# Nanobody edits against toxin RelG

The target was toxin RelG from Aminivibrio.

Target sequence: MSPTYSVSIKKDAVKAIAAFDRTYQRRIAEVLRTLASDPRPRGCAPLKGIPDTWRVRVGDIRIVYEINDSVLLVHVVRIAHRRDVCRKL

Starting nanobody, numbered sequentially along the chain: EVQLVESGGGLVQAGGSLGLSCSASGLDFLLLTMGWYRQAPGKQREFVARIDPAGDTDYADTVKGRFTISRDNAKNTVYLQMNSLKPEDTAVYYCSSLDLYGDRYWGQGTLVTVSS

Structure prediction before any mutation:
């Protein structure tokens, strides 16, 4: 039996989601709900060089999130077009 | 769409505490701004508290320091902890959700009575 993770969303990620249309917002929400029960779903990948940080895709969108297994937390840190995710670091 | 069900209302003595909960059903809970409003007999419904998807909270001046809103995204549930209750807090308390499209939904309400 897999534990259920709590999902939290960084403020900048909330703003990013709000900029997408309703169809994409719903698709993003569904993926985030799935992360609560399976934080490492098929198609996820770790971010190279950044501990505890992962990414998944929704169409052309990348969702970047952190996993803390000890407190059962998934923290969504960035949502952007996959072209733009690394641009502003 | 979203359906909202409140629970936890009841009778409490002034100075006491009461916790309300609101269960939301729907695919979008993580993207909802959740809130509590209240309506006393003969008065307009008034804002009490809200919590956005990032966890940022806002409170009416009349409840600041006494009430705490929180959310449990794993349970699709929002809470209102009410401490130091006063008779003027007597009202029907309504759960509310606001989605990113600007659509607002309401629960059926739960009665809170604070006796002196």
């Amino acid at each position: 039996m897999s534990p259920t993770y709590s999902v939290s969303i960084k403020k900048d990620a909330v703003k990013a989601i709000a900029a997408f249309d309703r169809t994409y917002q719903r698709r993003i929400a569904e993926v985030l709900r799935t992360l609560a029960s399976d934080p490492r779903p098929r198609g996820c990948a770790p971010l190279k060089g950044i501990p505890d940080t992962w990414r998944v895709r929704v169409g052309d969108i990348r969702i970047v999130y952190e996993i803390n297994d000890s407190v059962l937390l998934v923290h969504v840190v960035r949502i952007a077009h996959r072209r733009d995710v690394c641009r502003k670091l | 769409e979203v359906q909202l069900v409140e629970s936890g209302g009841g009778l409490v003595q002034a100075g006491g505490s009461l916790g309300l909960s609101c269960s939301a059903s729907g695919l979008d809970f993580l993207l909802l701004t959740m809130g509590w409003y209240r309506q006393a007999p003969g008065k307009q419904r008034e804002f009490v508290a809200r919590i956005d998807p990032a966890g940022d909270t806002d409170y009416a001046d009349t409840v600041k320091g006494r009430f705490t809103i929180s959310r449990d995204n794993a349970k699709n549930t929002v809470y209102l902890q009410m401490n130091s209750l006063k008779p003027e807090d007597t009202a029907v308390y309504y759960c509310s959700s606001l989605d990113l499209y600007g659509d607002r939904y309401w629960g059926q309400g739960t009665l809170v009575t604070v006796s002196s």

All structures and changes in binding described here were predicted by computation, not measured.

## Trial 1

Three binder edits were combined: leucine 31 to glutamine, leucine 100 to valine and tyrosine 101 to valine. Leu31, in CDR1, had packed against target Ile17, Gln25 and Ala29. In CDR3, Leu100 had touched target Ile17, Ala18 and Gln25, while Tyr101 lay against Arg22 and Gln25 and hydrogen-bonded to the Arg22 backbone.

The variant came out far behind the starting design in the prediction, with no reliable pose. Losing so much nonpolar surface against the target's helices may have been responsible, but no one edit could be blamed.

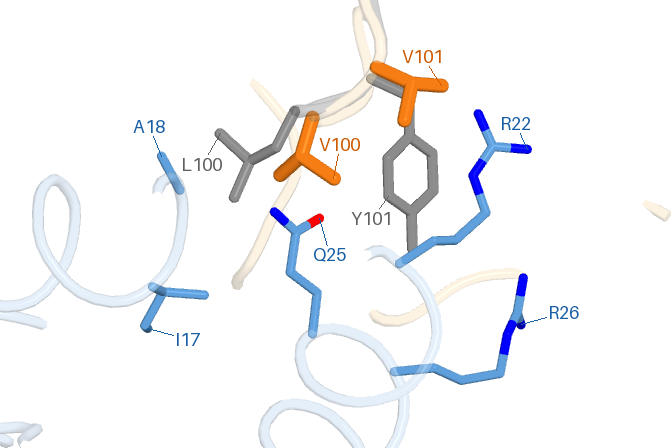
Leucine 100 and tyrosine 101 to valine, overlaid on the earlier pose near Ile17, Arg22 and Gln25, with old side chains gray, new ones orange and target residues blue. The close-ups each come from a single predicted structure, whose polar contacts are dashed; the text follows the consensus of the predictions, so the two can differ.

## Trial 2

The only edit was leucine 31 to methionine, at the CDR1 contact with target Ile17, Gln25 and Ala29.

The calculation strongly disfavored it and could not place the binder with confidence. Methionine is also hydrophobic, so this site probably depended on leucine's compact, branched shape.

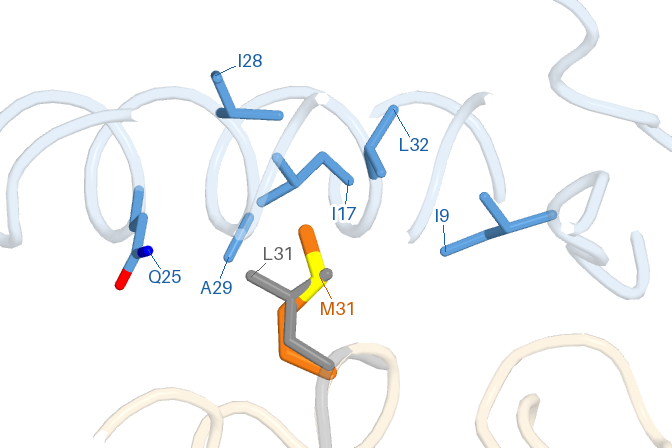
Leucine 31 to methionine, with target Ile17, Gln25 and Ala29.

## Trial 3

This trial changed threonine 57 to isoleucine in CDR2 and glycine 102 to lysine in CDR3. Neither original residue had consistently touched the target.

The pair came out ahead in the prediction, and the variant became the incumbent. The new side chains made no lasting target contact either, so contacts did not explain the gain. An effect on loop shape was possible, from either edit or both.

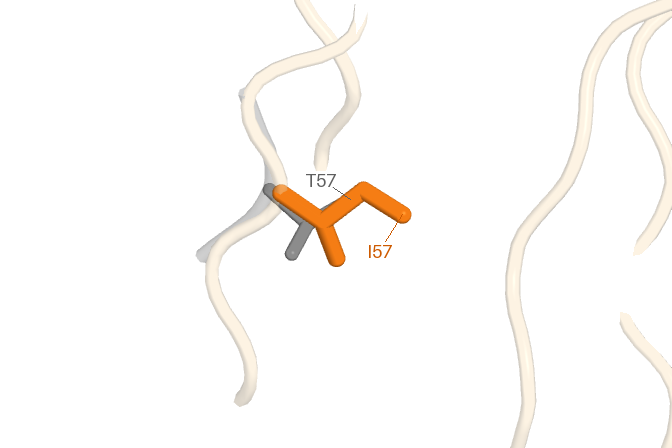
Threonine 57 to isoleucine, with no target residue near enough to draw.

## Trial 4

In CDR1, aspartate 28 to tryptophan replaced a residue that had packed against target Arg26 and Ala29 and formed a salt bridge with Arg33.

This edit was disfavored by the calculation. Trp28 touched target Gln25, Arg26 and Ala29, and binder Leu27 reached Ala29 and Glu30, but the Arg33 bridge was gone. Binder Leu31, Asp99 and Tyr101 also lost contacts with target Gln25, Arg22 and Asp21, respectively. The large neutral ring probably suited this arginine-rich helix less well and displaced its neighbors.

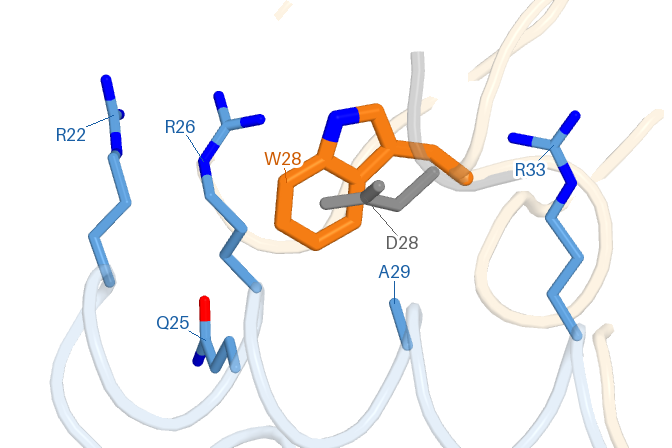
Aspartate 28 to tryptophan, with target Gln25, Arg26, Ala29 and Arg33.

## Trial 5

Aspartate 28 to leucine altered the same binder residue, which sat against target Arg26, Ala29 and Arg33.

In the prediction, the variant fell far behind the incumbent. Leu28 touched only Arg26, although binder Leu27 picked up target Glu30 and Arg33. With two hydrophobic replacements faring poorly, the small acid seemed the better match for the nearby positive charges.

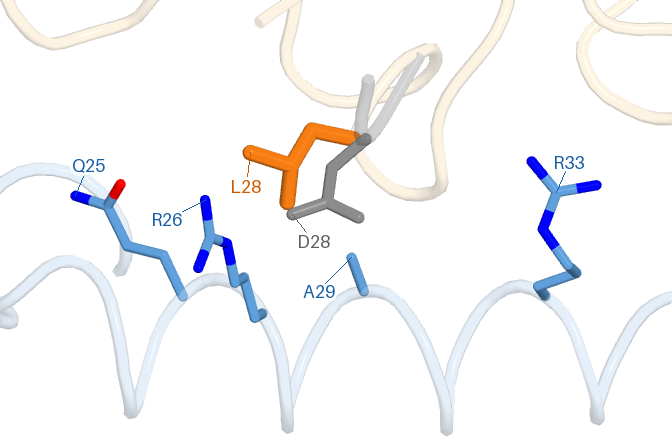
Aspartate 28 to leucine, with target Arg26, Ala29 and Arg33.

## Trial 6

Proline 53 to glycine was paired with tyrosine 101 to tryptophan. Pro53, in CDR2, had rested on target Val14. Tyr101 had packed against target Asp21, Arg22 and Gln25 and bonded to the Arg22 backbone.

The calculation disfavored the pair by a wide margin, and no dependable pose emerged. Glycine may have loosened CDR2, or tryptophan may have crowded the CDR3 contact.

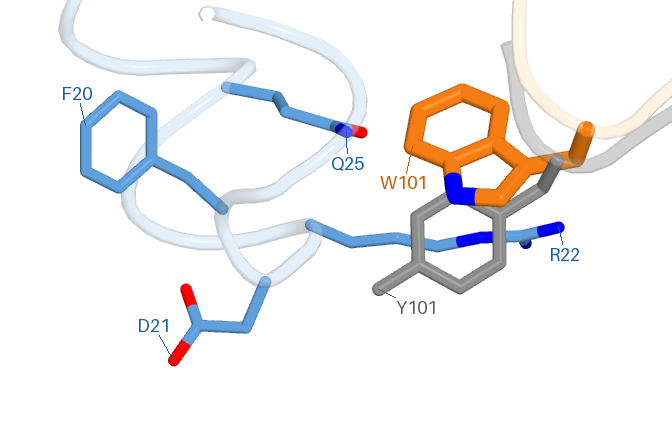
Tyrosine 101 to tryptophan, with target Asp21, Arg22 and Gln25.

## Trial 7

Alanine 54 to glycine removed a CDR2 methyl group that had packed against target Lys11.

The design came out far behind in the prediction. Gly54 only grazed target Ile9 and Val14, and binder Asp99 and Tyr101 lost their respective contacts with Arg22 and Asp21. These distant losses suggested that the methyl, or alanine's stiffer backbone, helped seat the whole binder.

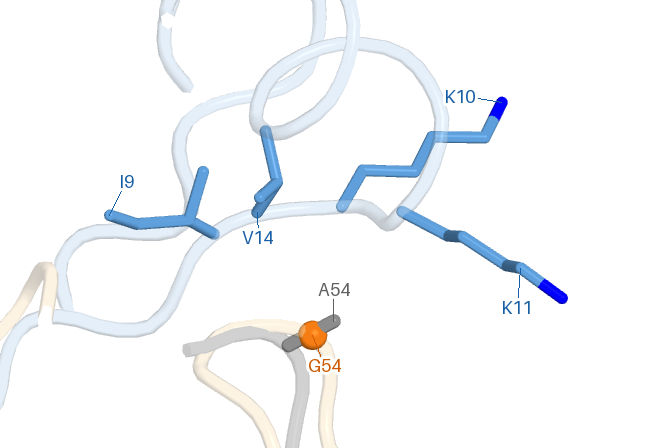
Alanine 54 to glycine, with target Ile9, Lys11 and Val14.

## Trial 8

The edits were aspartate 52 to glutamate, alanine 54 to phenylalanine and leucine 100 to asparagine. Asp52, in CDR2, had no regular target partner. Ala54 had touched target Lys11, and Leu100 had covered Ile17, Ala18 and Gln25.

Strongly disfavored by the calculation, the variant had no trustworthy pose. A bulky ring in alanine's place and a polar amide on a largely nonpolar patch were both plausible causes.

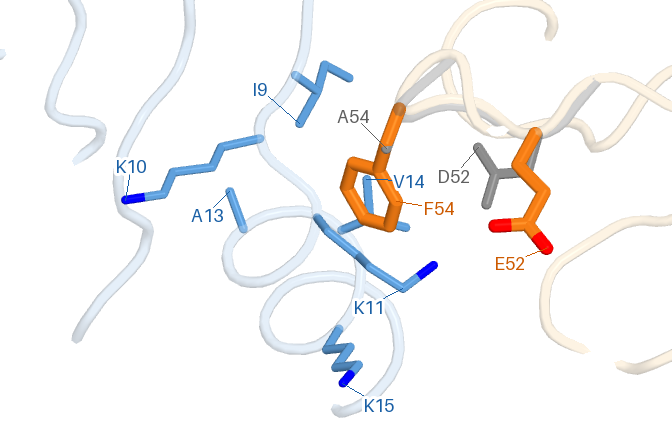
Alanine 54 to phenylalanine and aspartate 52 to glutamate, overlaid on the earlier pose near target Lys11 and Val14.

## Trial 9

This trial combined leucine 30 to proline, aspartate 99 to proline and tyrosine 101 to valine. Leu30, in CDR1, had packed against target Val7 and Leu32. In CDR3, Asp99 had formed a salt bridge with target Arg22, and Tyr101 had touched Asp21, Arg22 and Gln25.

The prediction put the variant far behind and left its placement uncertain. Prolines restrict the backbone and may have distorted both loops, besides removing an acid from Arg22.

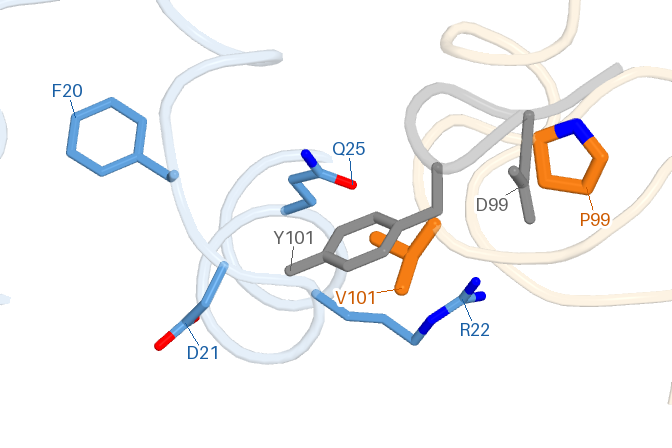
Tyrosine 101 to valine and aspartate 99 to proline, overlaid on the earlier pose near target Asp21, Arg22 and Gln25.

## Trial 10

Leucine 30 to asparagine accompanied aspartate 52 to serine and aspartate 99 to tyrosine. Leu30 had lain against target Val7 and Leu32, Asp52 had no steady partner, and Asp99 had paired with target Arg22.

The combination was heavily disfavored, and the calculation settled on no convincing pose. A polar residue on the hydrophobic patch or the missing charge pair could have accounted for this.

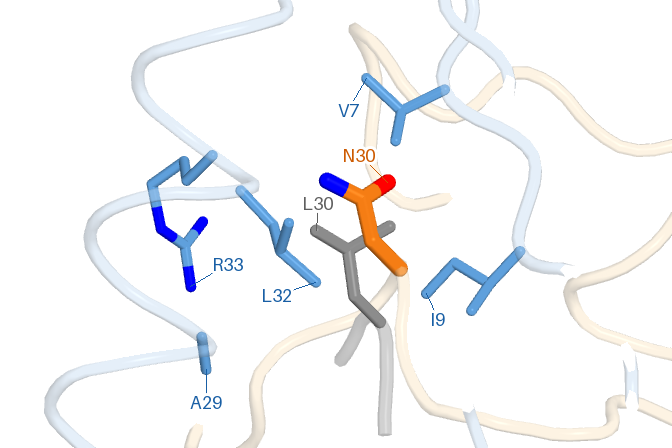
Leucine 30 to asparagine, with target Val7, Ile9 and Leu32.

## Trial 11

Three binder acids were replaced: aspartate 28 to leucine, aspartate 52 to lysine and aspartate 99 to asparagine. Asp28 had touched target Arg26, Ala29 and Arg33, Asp99 had bridged to Arg22, and Asp52 had no lasting contact.

The variant came out behind in the prediction. Leu28 kept only Arg26, and neither Lys52 nor Asn99 held on to the target. Binder Leu30 gained target Ile9 and Tyr101 gained a hydrogen bond to Gln25, but Leu31 lost Gln25 and Ala29, and Leu100 lost Ile17. Losing two salt bridges probably hurt, though the contacts did not explain why the setback was smaller than with Leu28 alone.

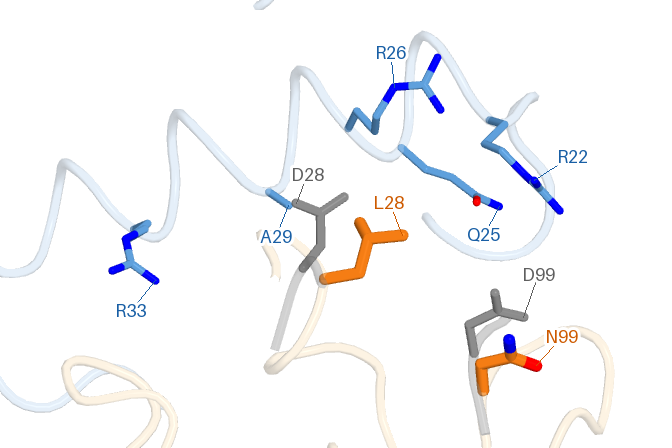
Aspartate 28 to leucine and aspartate 99 to asparagine, with target Arg22, Arg26 and Arg33.

## Trial 12

Leucine 30 to isoleucine reshaped the CDR1 side chain that packed against target Val7 and Leu32.

The prediction was about level, and the incumbent stayed. Ile30 kept both contacts and added target Ile9 and Ala29. The patch apparently accepted either branched hydrophobic residue, and touching more of it brought no clear benefit.

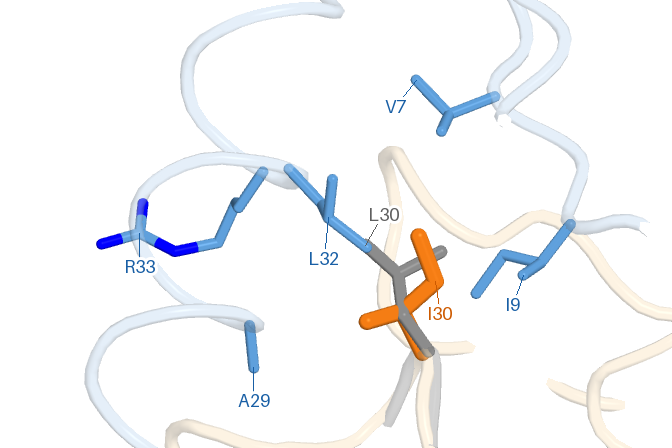
Leucine 30 to isoleucine, with target Val7, Ile9, Ala29 and Leu32.

## Trial 13

Tyrosine 101 to lysine replaced the CDR3 ring that had touched target Asp21, Arg22 and Gln25 and bonded to the Arg22 backbone.

The calculation favored this edit, and it joined Ile57 and Lys102 in the incumbent. Lys101 still packed against Asp21 and Arg22 but now hydrogen-bonded to the backbone of target Ala18 and Phe20. Carbonyl oxygens exposed at the end of a helix suit a positive amine, which probably explained the gain.

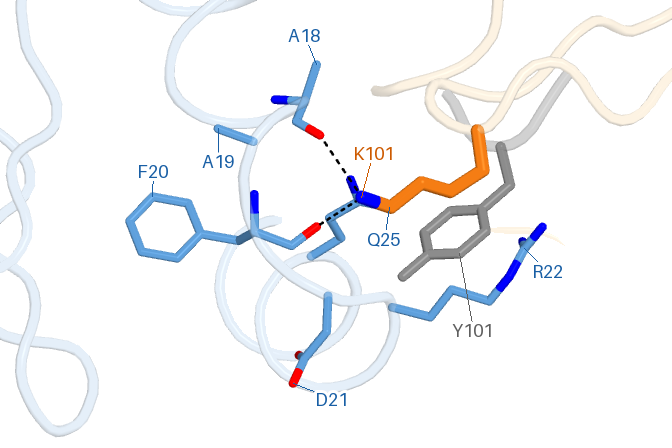
Tyrosine 101 to lysine, with target Ala18, Phe20, Asp21 and Arg22.

## Trial 14

Leucine 31 to histidine was tested with proline 53 to phenylalanine. Leu31 had packed against target Ile17, Gln25 and Ala29, and Pro53 against Val14.

The pair finished far behind in the prediction, without a credible pose. Either aromatic ring may have fitted poorly where a compact aliphatic residue had sat.

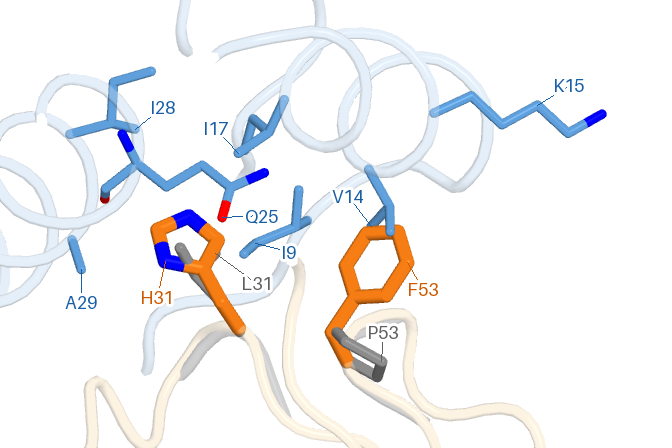
Leucine 31 to histidine and proline 53 to phenylalanine, overlaid on the earlier pose near target Val14, Ile17 and Gln25.

## Trial 15

The edits were aspartate 28 to glutamate, leucine 31 to alanine and aspartate 56 to serine. In this incumbent, Asp28 touched only target Arg26 and Ala29. Leu31 lay against target Ile17, Gln25 and Ala29, and Asp56, in CDR2, formed a salt bridge with Lys11.

The calculation strongly disfavored the set and gave no reliable pose. Shortening Leu31 was a likely contributor, given its sensitivity in trial 2, but the other edits could also have mattered.

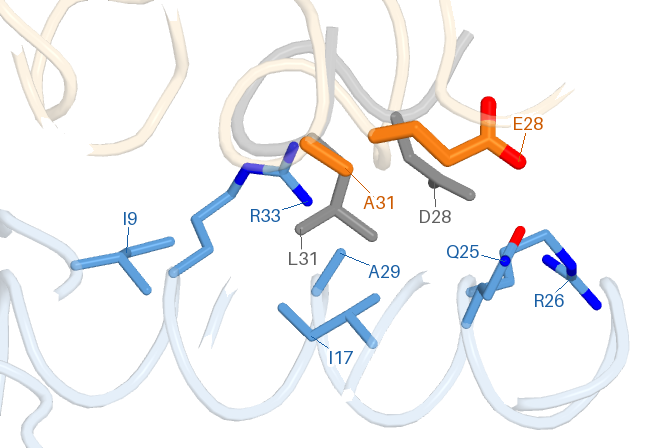
Aspartate 28 to glutamate and leucine 31 to alanine, with target Ile17, Gln25, Arg26 and Ala29.

## Trial 16

Aspartate 28 to glutamate was combined with lysine 101 to glycine and aspartate 103 to glutamine. Asp28 had touched target Arg26 and Ala29. Lys101 had bonded to the backbone of target Ala18 and Phe20, and Asp103, also in CDR3, had paired with Arg22.

This variant trailed far behind in the prediction, its pose unresolved. Glycine could not supply lysine's side-chain hydrogen bonds, a plausible cause that was not tested separately.

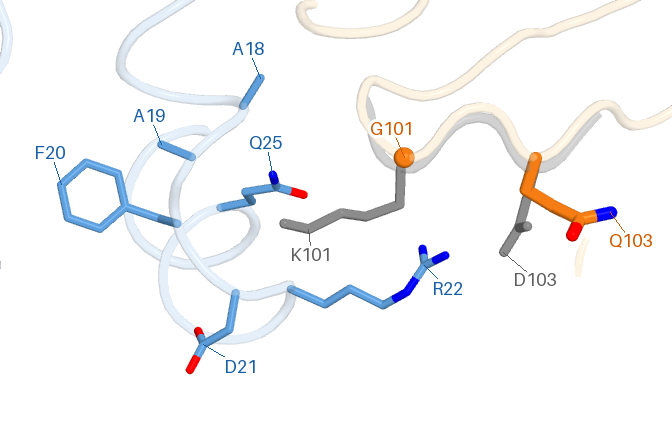
Lysine 101 to glycine and aspartate 103 to glutamine, overlaid on the earlier pose near target Ala18, Phe20 and Arg22.

## Trial 17

Three binder edits came together: leucine 32 to valine in CDR1, aspartate 56 to glutamate in CDR2 and leucine 98 to arginine in CDR3. Only Asp56 had a steady target contact, its salt bridge with Lys11.

The variant came out ahead in the prediction, and all three edits passed into the incumbent. Glu56 kept the bridge and also packed against Lys11, while Val32 and Arg98 made no consistent contact. Glutamate's extra reach may have helped, but indirect effects of the other two edits could not be excluded.

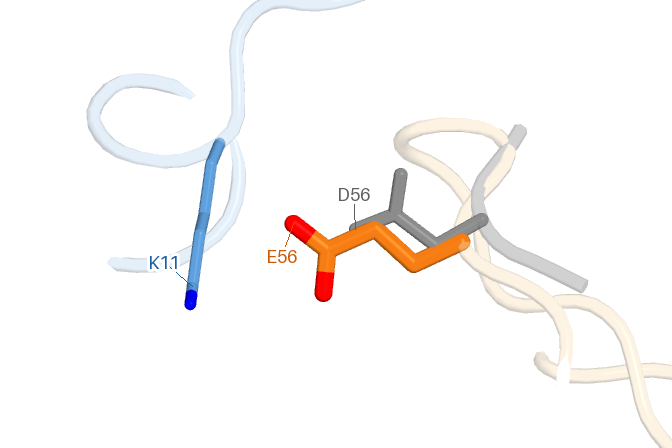
Aspartate 56 to glutamate, with target Lys11.

## Trial 18

Aspartate 103 to glutamine neutralized a CDR3 residue that had formed a salt bridge with target Arg22.

The calculation showed essentially no change, and the incumbent was kept. Gln103 only brushed Arg22. That bridge seemed dispensable, perhaps because binder Asp99 could pair with the same arginine.

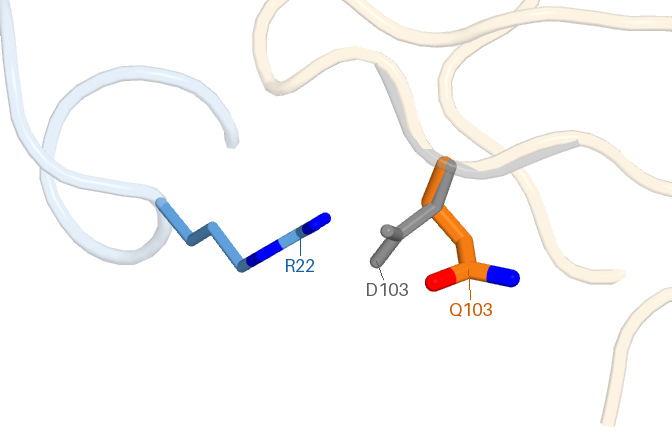
Aspartate 103 to glutamine, with target Arg22.

## The final design and what the target wants

The best design was the incumbent from trial 17, carrying Val32, Glu56, Ile57, Arg98, Lys101 and Lys102. It came out far ahead of the start in the prediction, with a confidently modelled interface.

Final sequence: EVQLVESGGGLVQAGGSLGLSCSASGLDFLLVTMGWYRQAPGKQREFVARIDPAGEIDYADTVKGRFTISRDNAKNTVYLQMNSLKPEDTAVYYCSSRDLKKDRYWGQGTLVTVSS

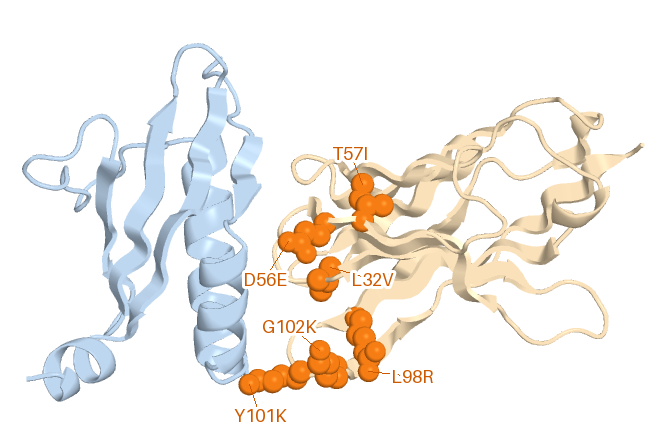
The final complex, with the target pale blue, the binder pale orange and side chains that differ from the start as orange spheres.

The predictions favored compact hydrophobic residues at the center of the interface. Binder Leu31 and Leu100 covered target Ile17 and its neighbors, and even methionine was a poor substitute at 31. Position 30 accepted leucine or isoleucine against target Val7 and Leu32. Binder Pro53 and Ala54 fitted against target Val14 and Lys11, and framework Asn73 hydrogen-bonded to the Val7 backbone.

Around that core, the calculation favored aspartate at binder position 28 beside target Arg26, an acid at 56 for Lys11, and lysine at 101 for the backbone of Ala18 and Phe20. Binder Asp99 and Asp103 both paired with target Arg22, although the charge at 103 appeared optional.

The predictions argued against hydrophobic replacements at binder position 28, glycine at 54 and any tested departure from Leu31. Variants that changed Pro53, Asp99 or Leu100 were also disfavored, but always alongside other edits, so the case for keeping those residues was less direct.